The target is a HIT domain-containing protein from Gammaproteobacteria.

Target sequence: MMSCSICQLTQKPNALFYRDDDIMIWHCADTTILGYLMIAPIRHIASYELLTGKELAQFSRLSQWTIRFLKNFDPAIEKIYMCSFNELTPHVHFHLFPRYDWMLDWPHIQDANNQIDAVKIFHHARENCIGPVDPQKINQLAEQFKRALSQENP

Starting binder: MRRRRSRRRREDDEDFRKQRREVYEDIRVILNFIQLNGADGSEEAMEMLEEFEEATEEKYKDNPRMMEFVNKLIKMVRAAIEALD

Predicted complex (target, then binder):
């Protein structure tokens, strides 16, 4: 699947935070938000229910670990929004969106009851935080990620 | 008068959001290329960015709001390409 950008990443191990036979993790390319990670199976499948038992077990372990890593990386990250849409890229993938405390200051992120609306926060980020993170910051985060993972599960 | 200005501003804001989405789709190609190729692709990524700059300048030359948005985006992407080296 050379036309699939996620499949192309499987061929570029230096672009990844993590890779094994089943799962890969990488930083979102088109955001200014540091720590906005993605997780997906190596296999090009279009939907979550097509994961093998091995892939599902590994996905579950790595996503849990990654969310914990992100919260430890920056205390301003109060929540992780974990979501999967797959409308533009049919290779199933999950956003691990770091909801920072300062995102609560964004305009128009409340629902009709004046409560925090996570969908509006995510939408605002996708519409207004377009661009790259500084590659040096991404490389530093990737080094921290790899180091932390090797220490906990060598 | 006030009602008419409010409707006009909503239409302008909707146009701006639509135009940003179009620009975003184009820049995403460059950002994905940078992520895939790193430093080895920096020269080609800069060529892609220069083509994007020329196209957006021609398309939005009479639209100051879009030019401001596009110019900030180009500056960020150029800095990211230069940081690959």
């Amino acid at each position: 699947m050379m036309s699939c950008s996620i499949c192309q990443l499987t061929q570029k191990p230096n672009a990844l935070f993590y890779r094994d036979d089943d799962i890969m993790i990488w930083h979102c390319a088109d955001t200014t938000i540091l720590g906005y990670l993605m997780i997906a199976p190596i296999r090009h499948i279009a939907s979550y229910e097509l994961l093998t038992g091995k892939e599902l077990a590994q996905f579950s372990r790595l996503s849990q670990w990654t969310i914990r890593f992100l919260k430890n990386f920056d205390p301003a990250i109060e929540k992780i929004y974990m979501c999967s849409f797959n409308e533009l890229t049919p290779h199933v993938h999950f956003h691990l969106f770091p909801r920072y405390d300062w995102m609560l200051d964004w305009p128009h992120i409340q629902d009709a009851n004046n409560q925090i609306d996570a969908v509006k926060i995510f939408h605002h980020a996708r519409e207004n935080c377009i661009g790259p993170v500084d590659p040096q910051k991404i490389n530093q985060l990737a080094e921290q990620f790899k180091r932390a993972l090797s220490q906990e599960n060598p | 008068m006030r009602r008419r200005r409010s409707r006009r501003r909503r239409e302008d804001d909707e146009d701006f959001r639509k135009q940003r989405r179009e620009v975003y789709e184009d820049i995403r190609v460059i950002l994905n290329f940078i992520q895939l190729n790193g430093a080895d692709g920096s020269e080609e990524a800069m060529e892609m960015l220069e083509e994007f700059e020329e196209a957006t300048e021609e398309k939005y030359k009479d639209n100051p709001r879009m030019m401001e948005f596009v110019n900030k985006l180009i500056k960020m992407v150029r800095a990211a390409i230069e940081a690959l080296d």

All structures and binding outcomes here are computed rather than measured.

## Mutant 1: L36N+A80D

For L36N+A80D, the model expects binding to fall sharply. In the starting design, which is the first baseline, Leu36 on helix 1 rests against target Gln8 and Leu9, and Ala80 on helix 3 against target Pro132 and Pro135. The mutant cannot be placed reliably on the target. Polar groups probably suit these largely nonpolar contacts poorly, though neither substitution can be blamed alone.

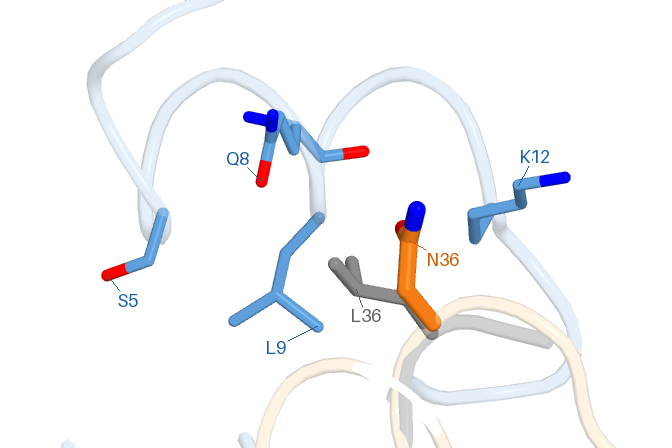
L36N overlaid on the baseline pose near target Gln8 and Leu9, with the old side chain gray, the new one orange and target residues blue. The close-ups each come from a single predicted structure, whose polar contacts are dashed; the discussion ignores those that don't recur across predictions.

## Mutant 2: R20I+L73N

With R20I+L73N in the binder, predicted affinity drops steeply. Binder Arg20, on helix 1, hydrogen-bonds to target Asn128, while Leu73, on helix 3, grazes target Ile130 and Gly131. Isoleucine cannot make that side-chain bond, and asparagine brings an amide to a nonpolar spot. Either could explain why no dependable binding arrangement emerges.

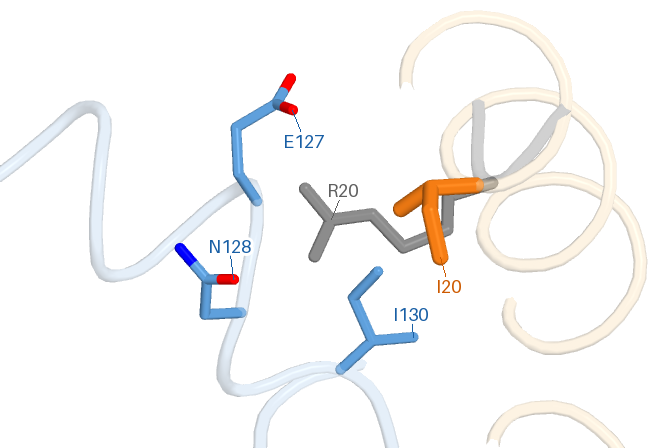
R20I overlaid on the baseline pose, with target Glu127, Asn128 and Ile130.

## Mutant 3: L73V

The predicted effect of L73V is much weaker binding. Valine keeps the position nonpolar, yet the model loses confidence in where the binder sits. The old leucine's faint contact with target Ile130 and Gly131 does not explain so large a loss. The starting design remains the baseline.

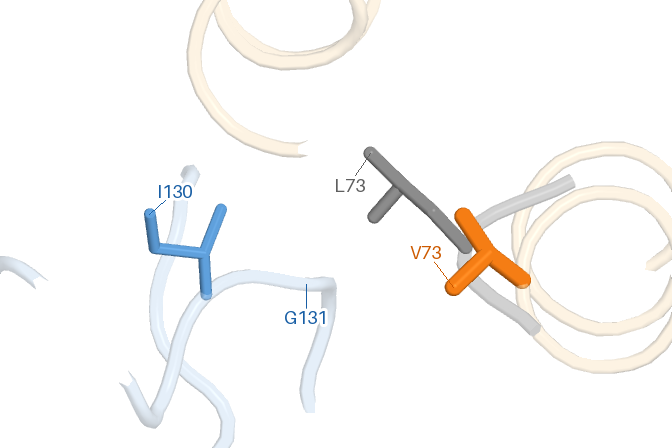
L73V beside target Ile130 and Gly131.

## Mutant 4: R21M+L31H

For R21M+L31H, binding is expected to fall a long way. On binder helix 1, Arg21 forms a salt bridge with target Glu127, and Leu31 lies across target Asp30, Gly131 and Pro132. Methionine removes the charge, and histidine puts a polar ring where an aliphatic side chain fits. Either may matter, but the mutant yields no trustworthy complex to inspect.

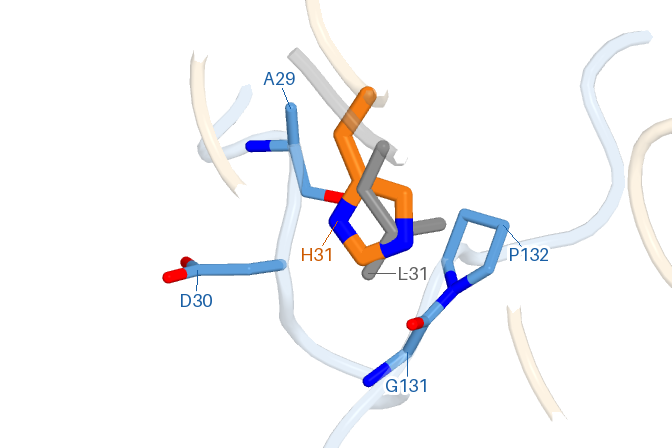
L31H with target Ala29, Asp30, Gly131 and Pro132.

## Mutant 5: Y24R+L73V

When Y24R+L73V goes into the binder, predicted affinity rises. Binder Tyr24, on helix 1, hydrogen-bonds to target Asp30 and Arg126 and leans on Asp30 and Ile130. The new arginine lies against all three, forming a salt bridge with Asp30 and a hydrogen bond to the backbone of Arg126, despite their like charges. Binder Val73 only brushes target Ile130. Elsewhere, binder Arg17 gains a salt bridge with target Glu127 and binder Leu36 reaches target Lys12, while binder Gln35 loses contact with target Ala29.

Since L73V alone does badly, Y24R accounts for the recovery, plausibly because arginine combines a long packing surface with a charge suited to the nearby aspartate. Whether valine helps alongside it is untested. Both substitutions enter the baseline.

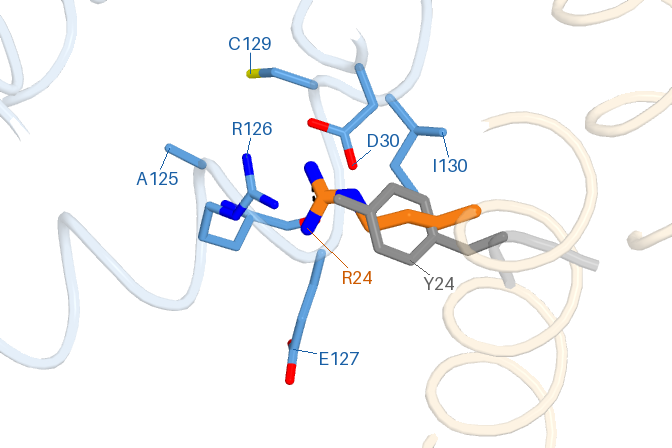
Y24R among target residues including Asp30, Arg126 and Ile130.

## Mutant 6: A45L

A45L is predicted to weaken binding. This position on binder helix 2 makes no lasting target contact as either residue. Even so, binder Arg17 loses its salt bridge to target Glu127, and binder Ala83 leaves target Pro135. The larger side chain may disturb how the helices fit together, an indirect effect the contacts cannot confirm.

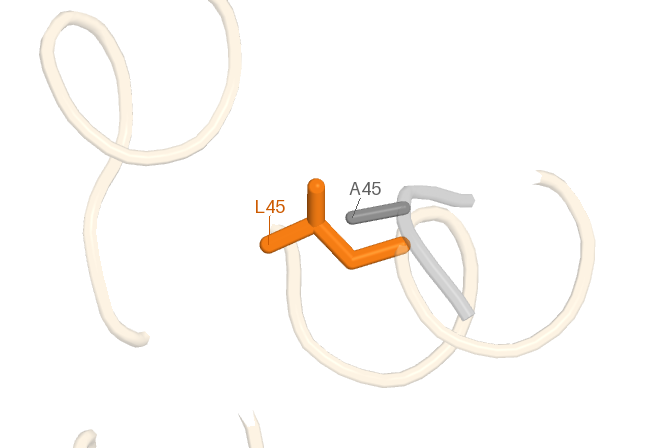
A45L, with no target residue near enough to be drawn.

## Mutant 7: F69T

For F69T, the model expects binding to fall. Phe69 on binder helix 3 sits against target Ile130, whereas threonine keeps no steady hold on the target. Binder Arg17 also parts from target Glu127, and packing against target Asp30 passes from binder Arg24 to Arg28. A small polar residue seems a poor replacement for the ring's hydrophobic reach.

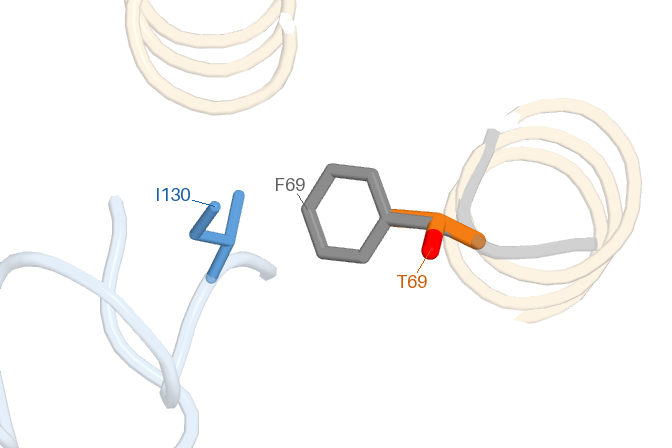
F69T beside target Ile130.

## Mutant 8: R17N+A83S

With R17N+A83S in the binder, computed affinity holds about level. On helix 1, Asn17 gives up arginine's salt bridge and only skims target Glu127. On helix 3, Ser83 trades alanine's packing against target Pro135 for glancing contact with Asp134, Pro135 and Gln136. At target Asp30, binder Arg24 loses its salt bridge while binder Arg28 gains packing. The lost contacts appear dispensable or compensated, and the baseline stays.

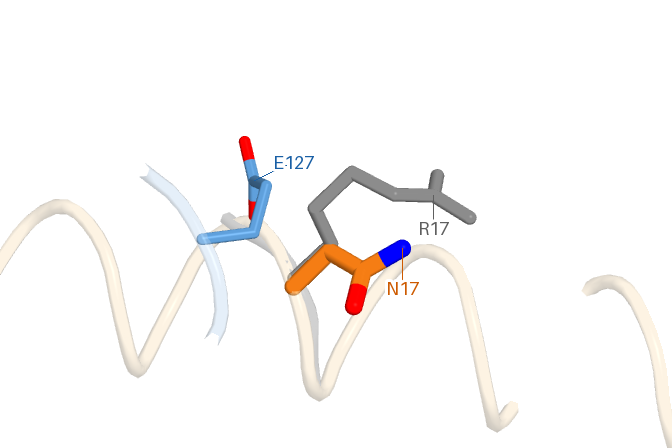
R17N beside target Glu127.

## Mutant 9: R20K

The expected effect of R20K is stronger binding. Binder Arg20 hydrogen-bonds to target Asn128 and the backbone of Glu127, and lysine keeps only the Asn128 bond. Binder Arg28 gains packing against target Asp30, but the salt bridges from binder Arg21 to target Glu127 and from binder Arg24 to target Asp30 disappear. These contacts do not readily explain the gain, though the smaller charged tip may fit this loop more easily. R20K is carried forward.

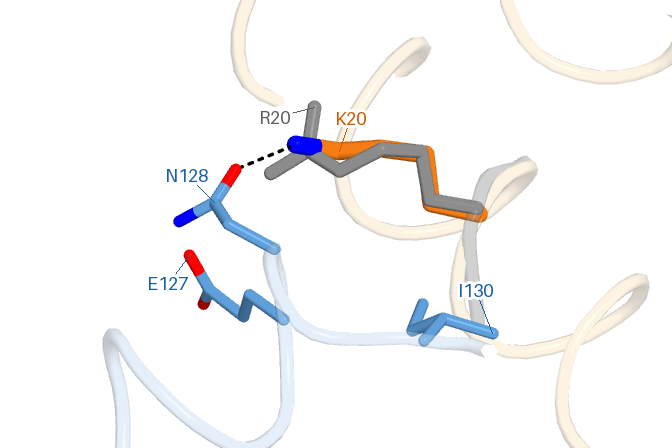
R20K with target Glu127, Asn128 and Ile130.

## Mutant 10: R17Y+R28L

For R17Y+R28L, the model predicts a decline in binding. Binder Tyr17 loses the contact arginine makes with target Glu127. Further along helix 1, Leu28 touches target Ser5, Ala29 and Asp30, where arginine packs against Asp30 alone, and binder Leu31 slips off target Gly131. Broader contact may not repay the loss of positive charge beside two acidic residues, although the substitutions cannot be judged separately.

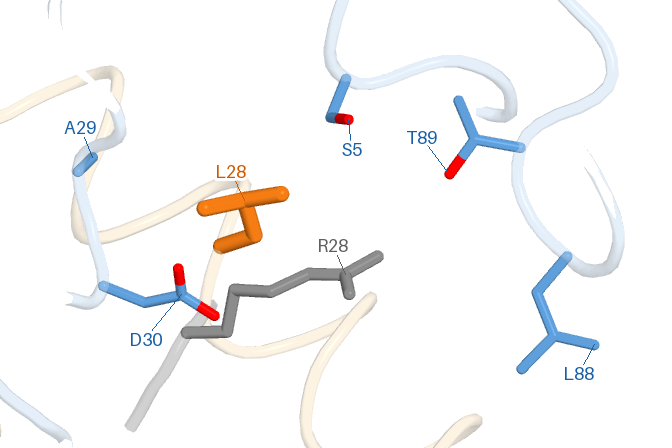
R28L with target residues including Ser5, Ala29 and Asp30.

## Mutant 11: V77T

Putting V77T into the binder raises its predicted affinity. Val77 on helix 3 presses against target Pro132, which threonine meets only lightly, and binder Gln35 regains its contact with target Ala29. Threonine keeps valine's branched shape but swaps a methyl for a hydroxyl, perhaps letting the binder settle differently. V77T joins the baseline.

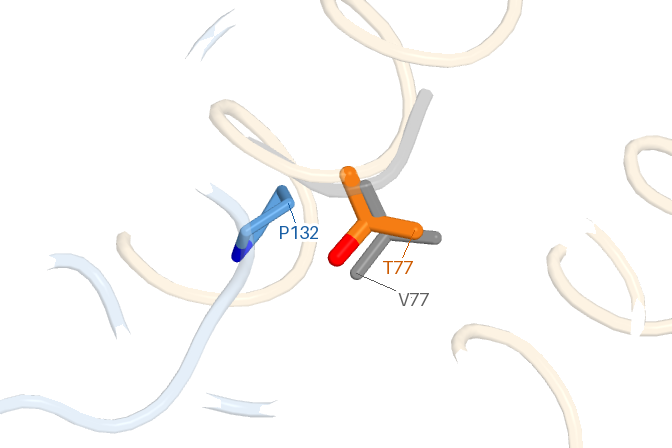
V77T beside target Pro132.

## Mutant 12: R17K+L31E

R17K+L31E is predicted to make binding far weaker. In the baseline, binder Arg17 touches target Glu127, and binder Leu31 nestles among target Ala29, Asp30, Gly131 and Pro132. The mutant finds no convincing position. L31E is the likelier cause, since it sets a carboxylate beside Asp30 and mutant 8 tolerates losing Arg17, but it is not tested alone.

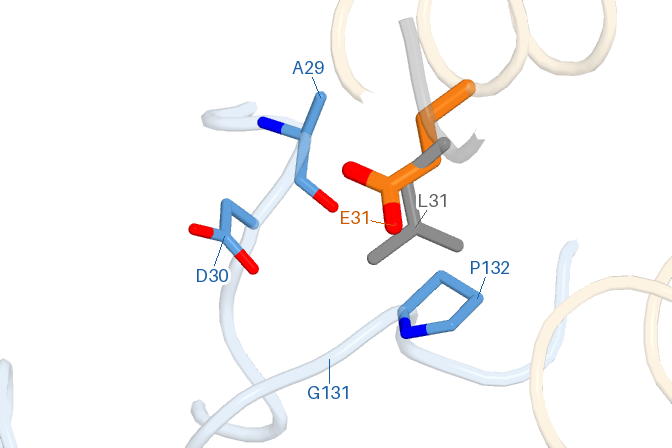
L31E with target Ala29, Asp30, Gly131 and Pro132.

## Mutant 13: L36Y

For L36Y, the model expects binding to weaken. Binder Leu36 contacts target Gln8 and Leu9, whereas tyrosine contacts Gln8 and Lys12. The rigid ring apparently cannot reproduce the hydrophobic fit against Leu9, and reaching Lys12 does not seem to compensate.

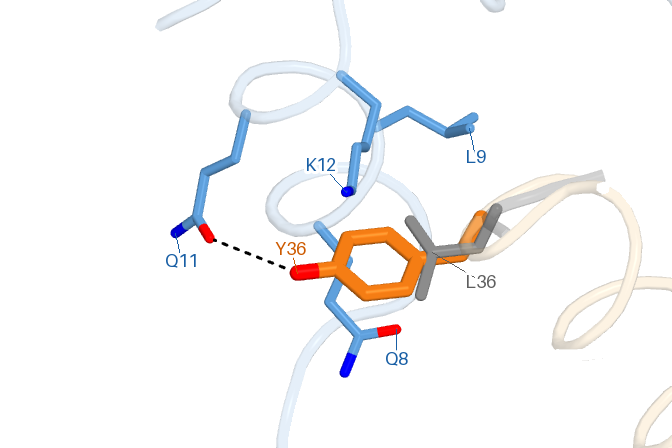
L36Y with target Gln8, Leu9, Gln11 and Lys12.

## Mutant 14: L36R

When L36R goes into the binder, modelled affinity is about unchanged. Arginine preserves leucine's contacts with target Gln8 and Leu9 and adds a hydrogen bond to Gln8. Its flexible aliphatic stem probably stands in for leucine, which suggests that covering Leu9 matters more than being wholly nonpolar. The baseline keeps Leu36.

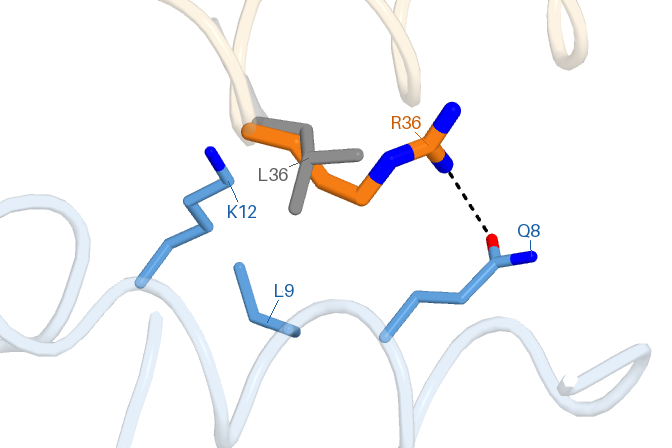
L36R with target Gln8, Leu9 and Lys12.

## Mutant 15: Q35N

The computed effect of Q35N is weaker binding. Gln35 on binder helix 1 lies against target Leu9 and Ala29 and hydrogen-bonds to the backbone of His27. Asparagine loses that bond and merely grazes target Leu9, Ala15 and His27. It offers the same amide on a chain one methylene shorter, so reach is the probable problem.

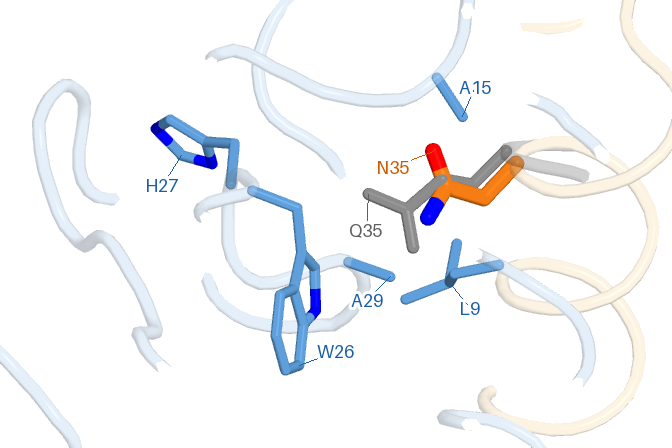
Q35N with target residues including Leu9, His27 and Ala29.

## Mutant 16: V73F

For V73F, the model expects binding to hold. Binder Val73 now rests on target Ile130, and phenylalanine shifts that contact to Gly131. Binder Ile27 picks up target Ile130, and binder Lys20 bonds to the backbone of target Glu127. In exchange, binder Arg24 and Arg28 lose packing against target Arg126 and Asp30, respectively. Gains and losses seem to cancel, and Val73 stays.

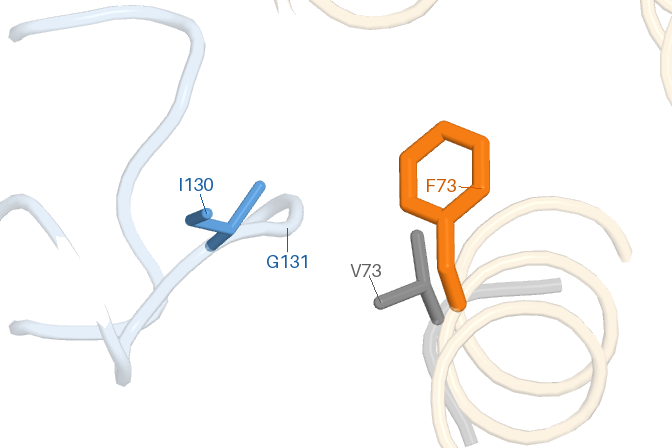
V73F beside target Ile130 and Gly131.

## Mutant 17: K20M+L36M

With K20M+L36M in the binder, predicted affinity falls heavily. Binder Met20 loses lysine's hydrogen bond to target Asn128 and hardly reaches Glu127. Binder Met36 keeps target Leu9 but exchanges Gln8 for Lys12. Binder Arg17, Arg24 and Arg28 all lose packing, while binder Asn32, Gln35 and Met76 gain some. The missing Asn128 bond is a plausible cause, consistent with mutant 2, but both mutants carry a second substitution.

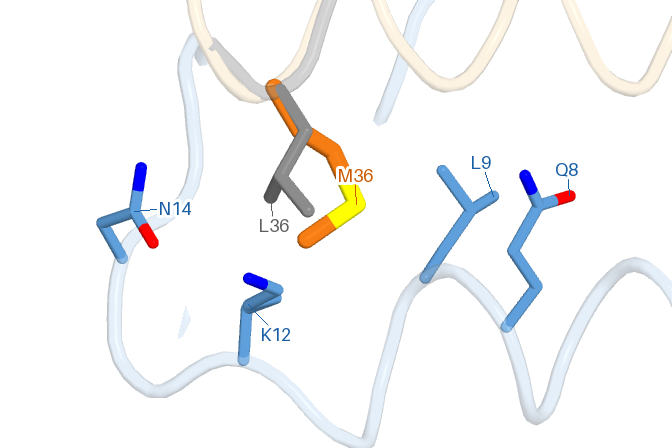
L36M with the old binder overlaid on the new pose, near target Gln8, Leu9 and Lys12.

## Mutant 18: F69L

F69L is expected to leave binding neither stronger nor weaker. Binder Leu69 keeps only a trace of phenylalanine's contact with target Ile130. Compared with F69T, this suggests that a sizeable hydrophobic residue suffices without being aromatic. The baseline retains Phe69.

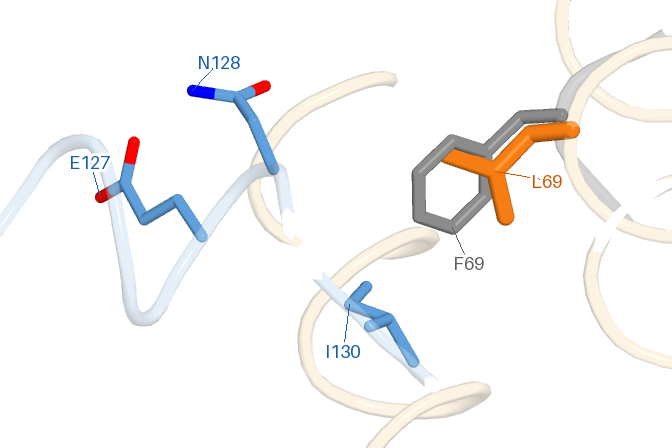
F69L with target Glu127, Asn128 and Ile130.

## The best design

The best design is mutant 11, which carries R20K+Y24R+L73V+V77T relative to the start. It is predicted to bind far better than the starting binder, and its interface is modelled with confidence.

Final binder: MRRRRSRRRREDDEDFRKQKREVREDIRVILNFIQLNGADGSEEAMEMLEEFEEATEEKYKDNPRMMEFVNKVIKMTRAAIEALD

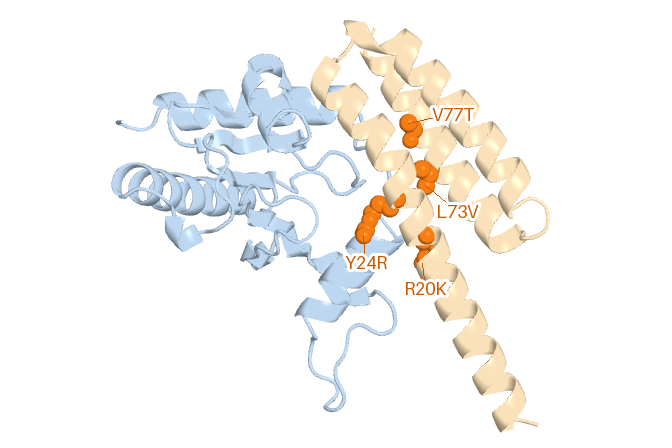
The whole final complex, with the target pale blue, the binder pale orange and side chains that differ from the start as orange spheres.

## What the target wants

The predictions favor a binder whose helix 1 pairs polar contacts with a nonpolar center. Lys20 bonds to target Asn128 and does better than arginine. Arg24 bonds to the backbone of target Arg126 and covers Ile130, while Arg28 forms a salt bridge with target Asp30. Leu31 spans two target loops, at Ala29 and Asp30 and at Gly131 and Pro132. Position 35 appears to need glutamine's length to reach the backbone of target His27, and position 36 accepts leucine or arginine, both of which cover target Gln8 and Leu9.

On binder helix 3, the favored surface is mostly nonpolar. Position 69, beside target Ile130, takes phenylalanine or leucine, and position 73 takes valine or phenylalanine when Arg24 is present. Binder Met76, Ala80, Ala83 and Leu84 cover the target's Pro132 and Pro135, while threonine outperforms valine at binder position 77.

The predictions argue against shortening binder Gln35, tyrosine at 36, threonine at 69, leucine at 45, and Val73 alongside Tyr24. With less certainty, because the evidence comes from paired substitutions, they also disfavor polar or charged residues at 31 and 80 and nonpolar ones at 20 and 28.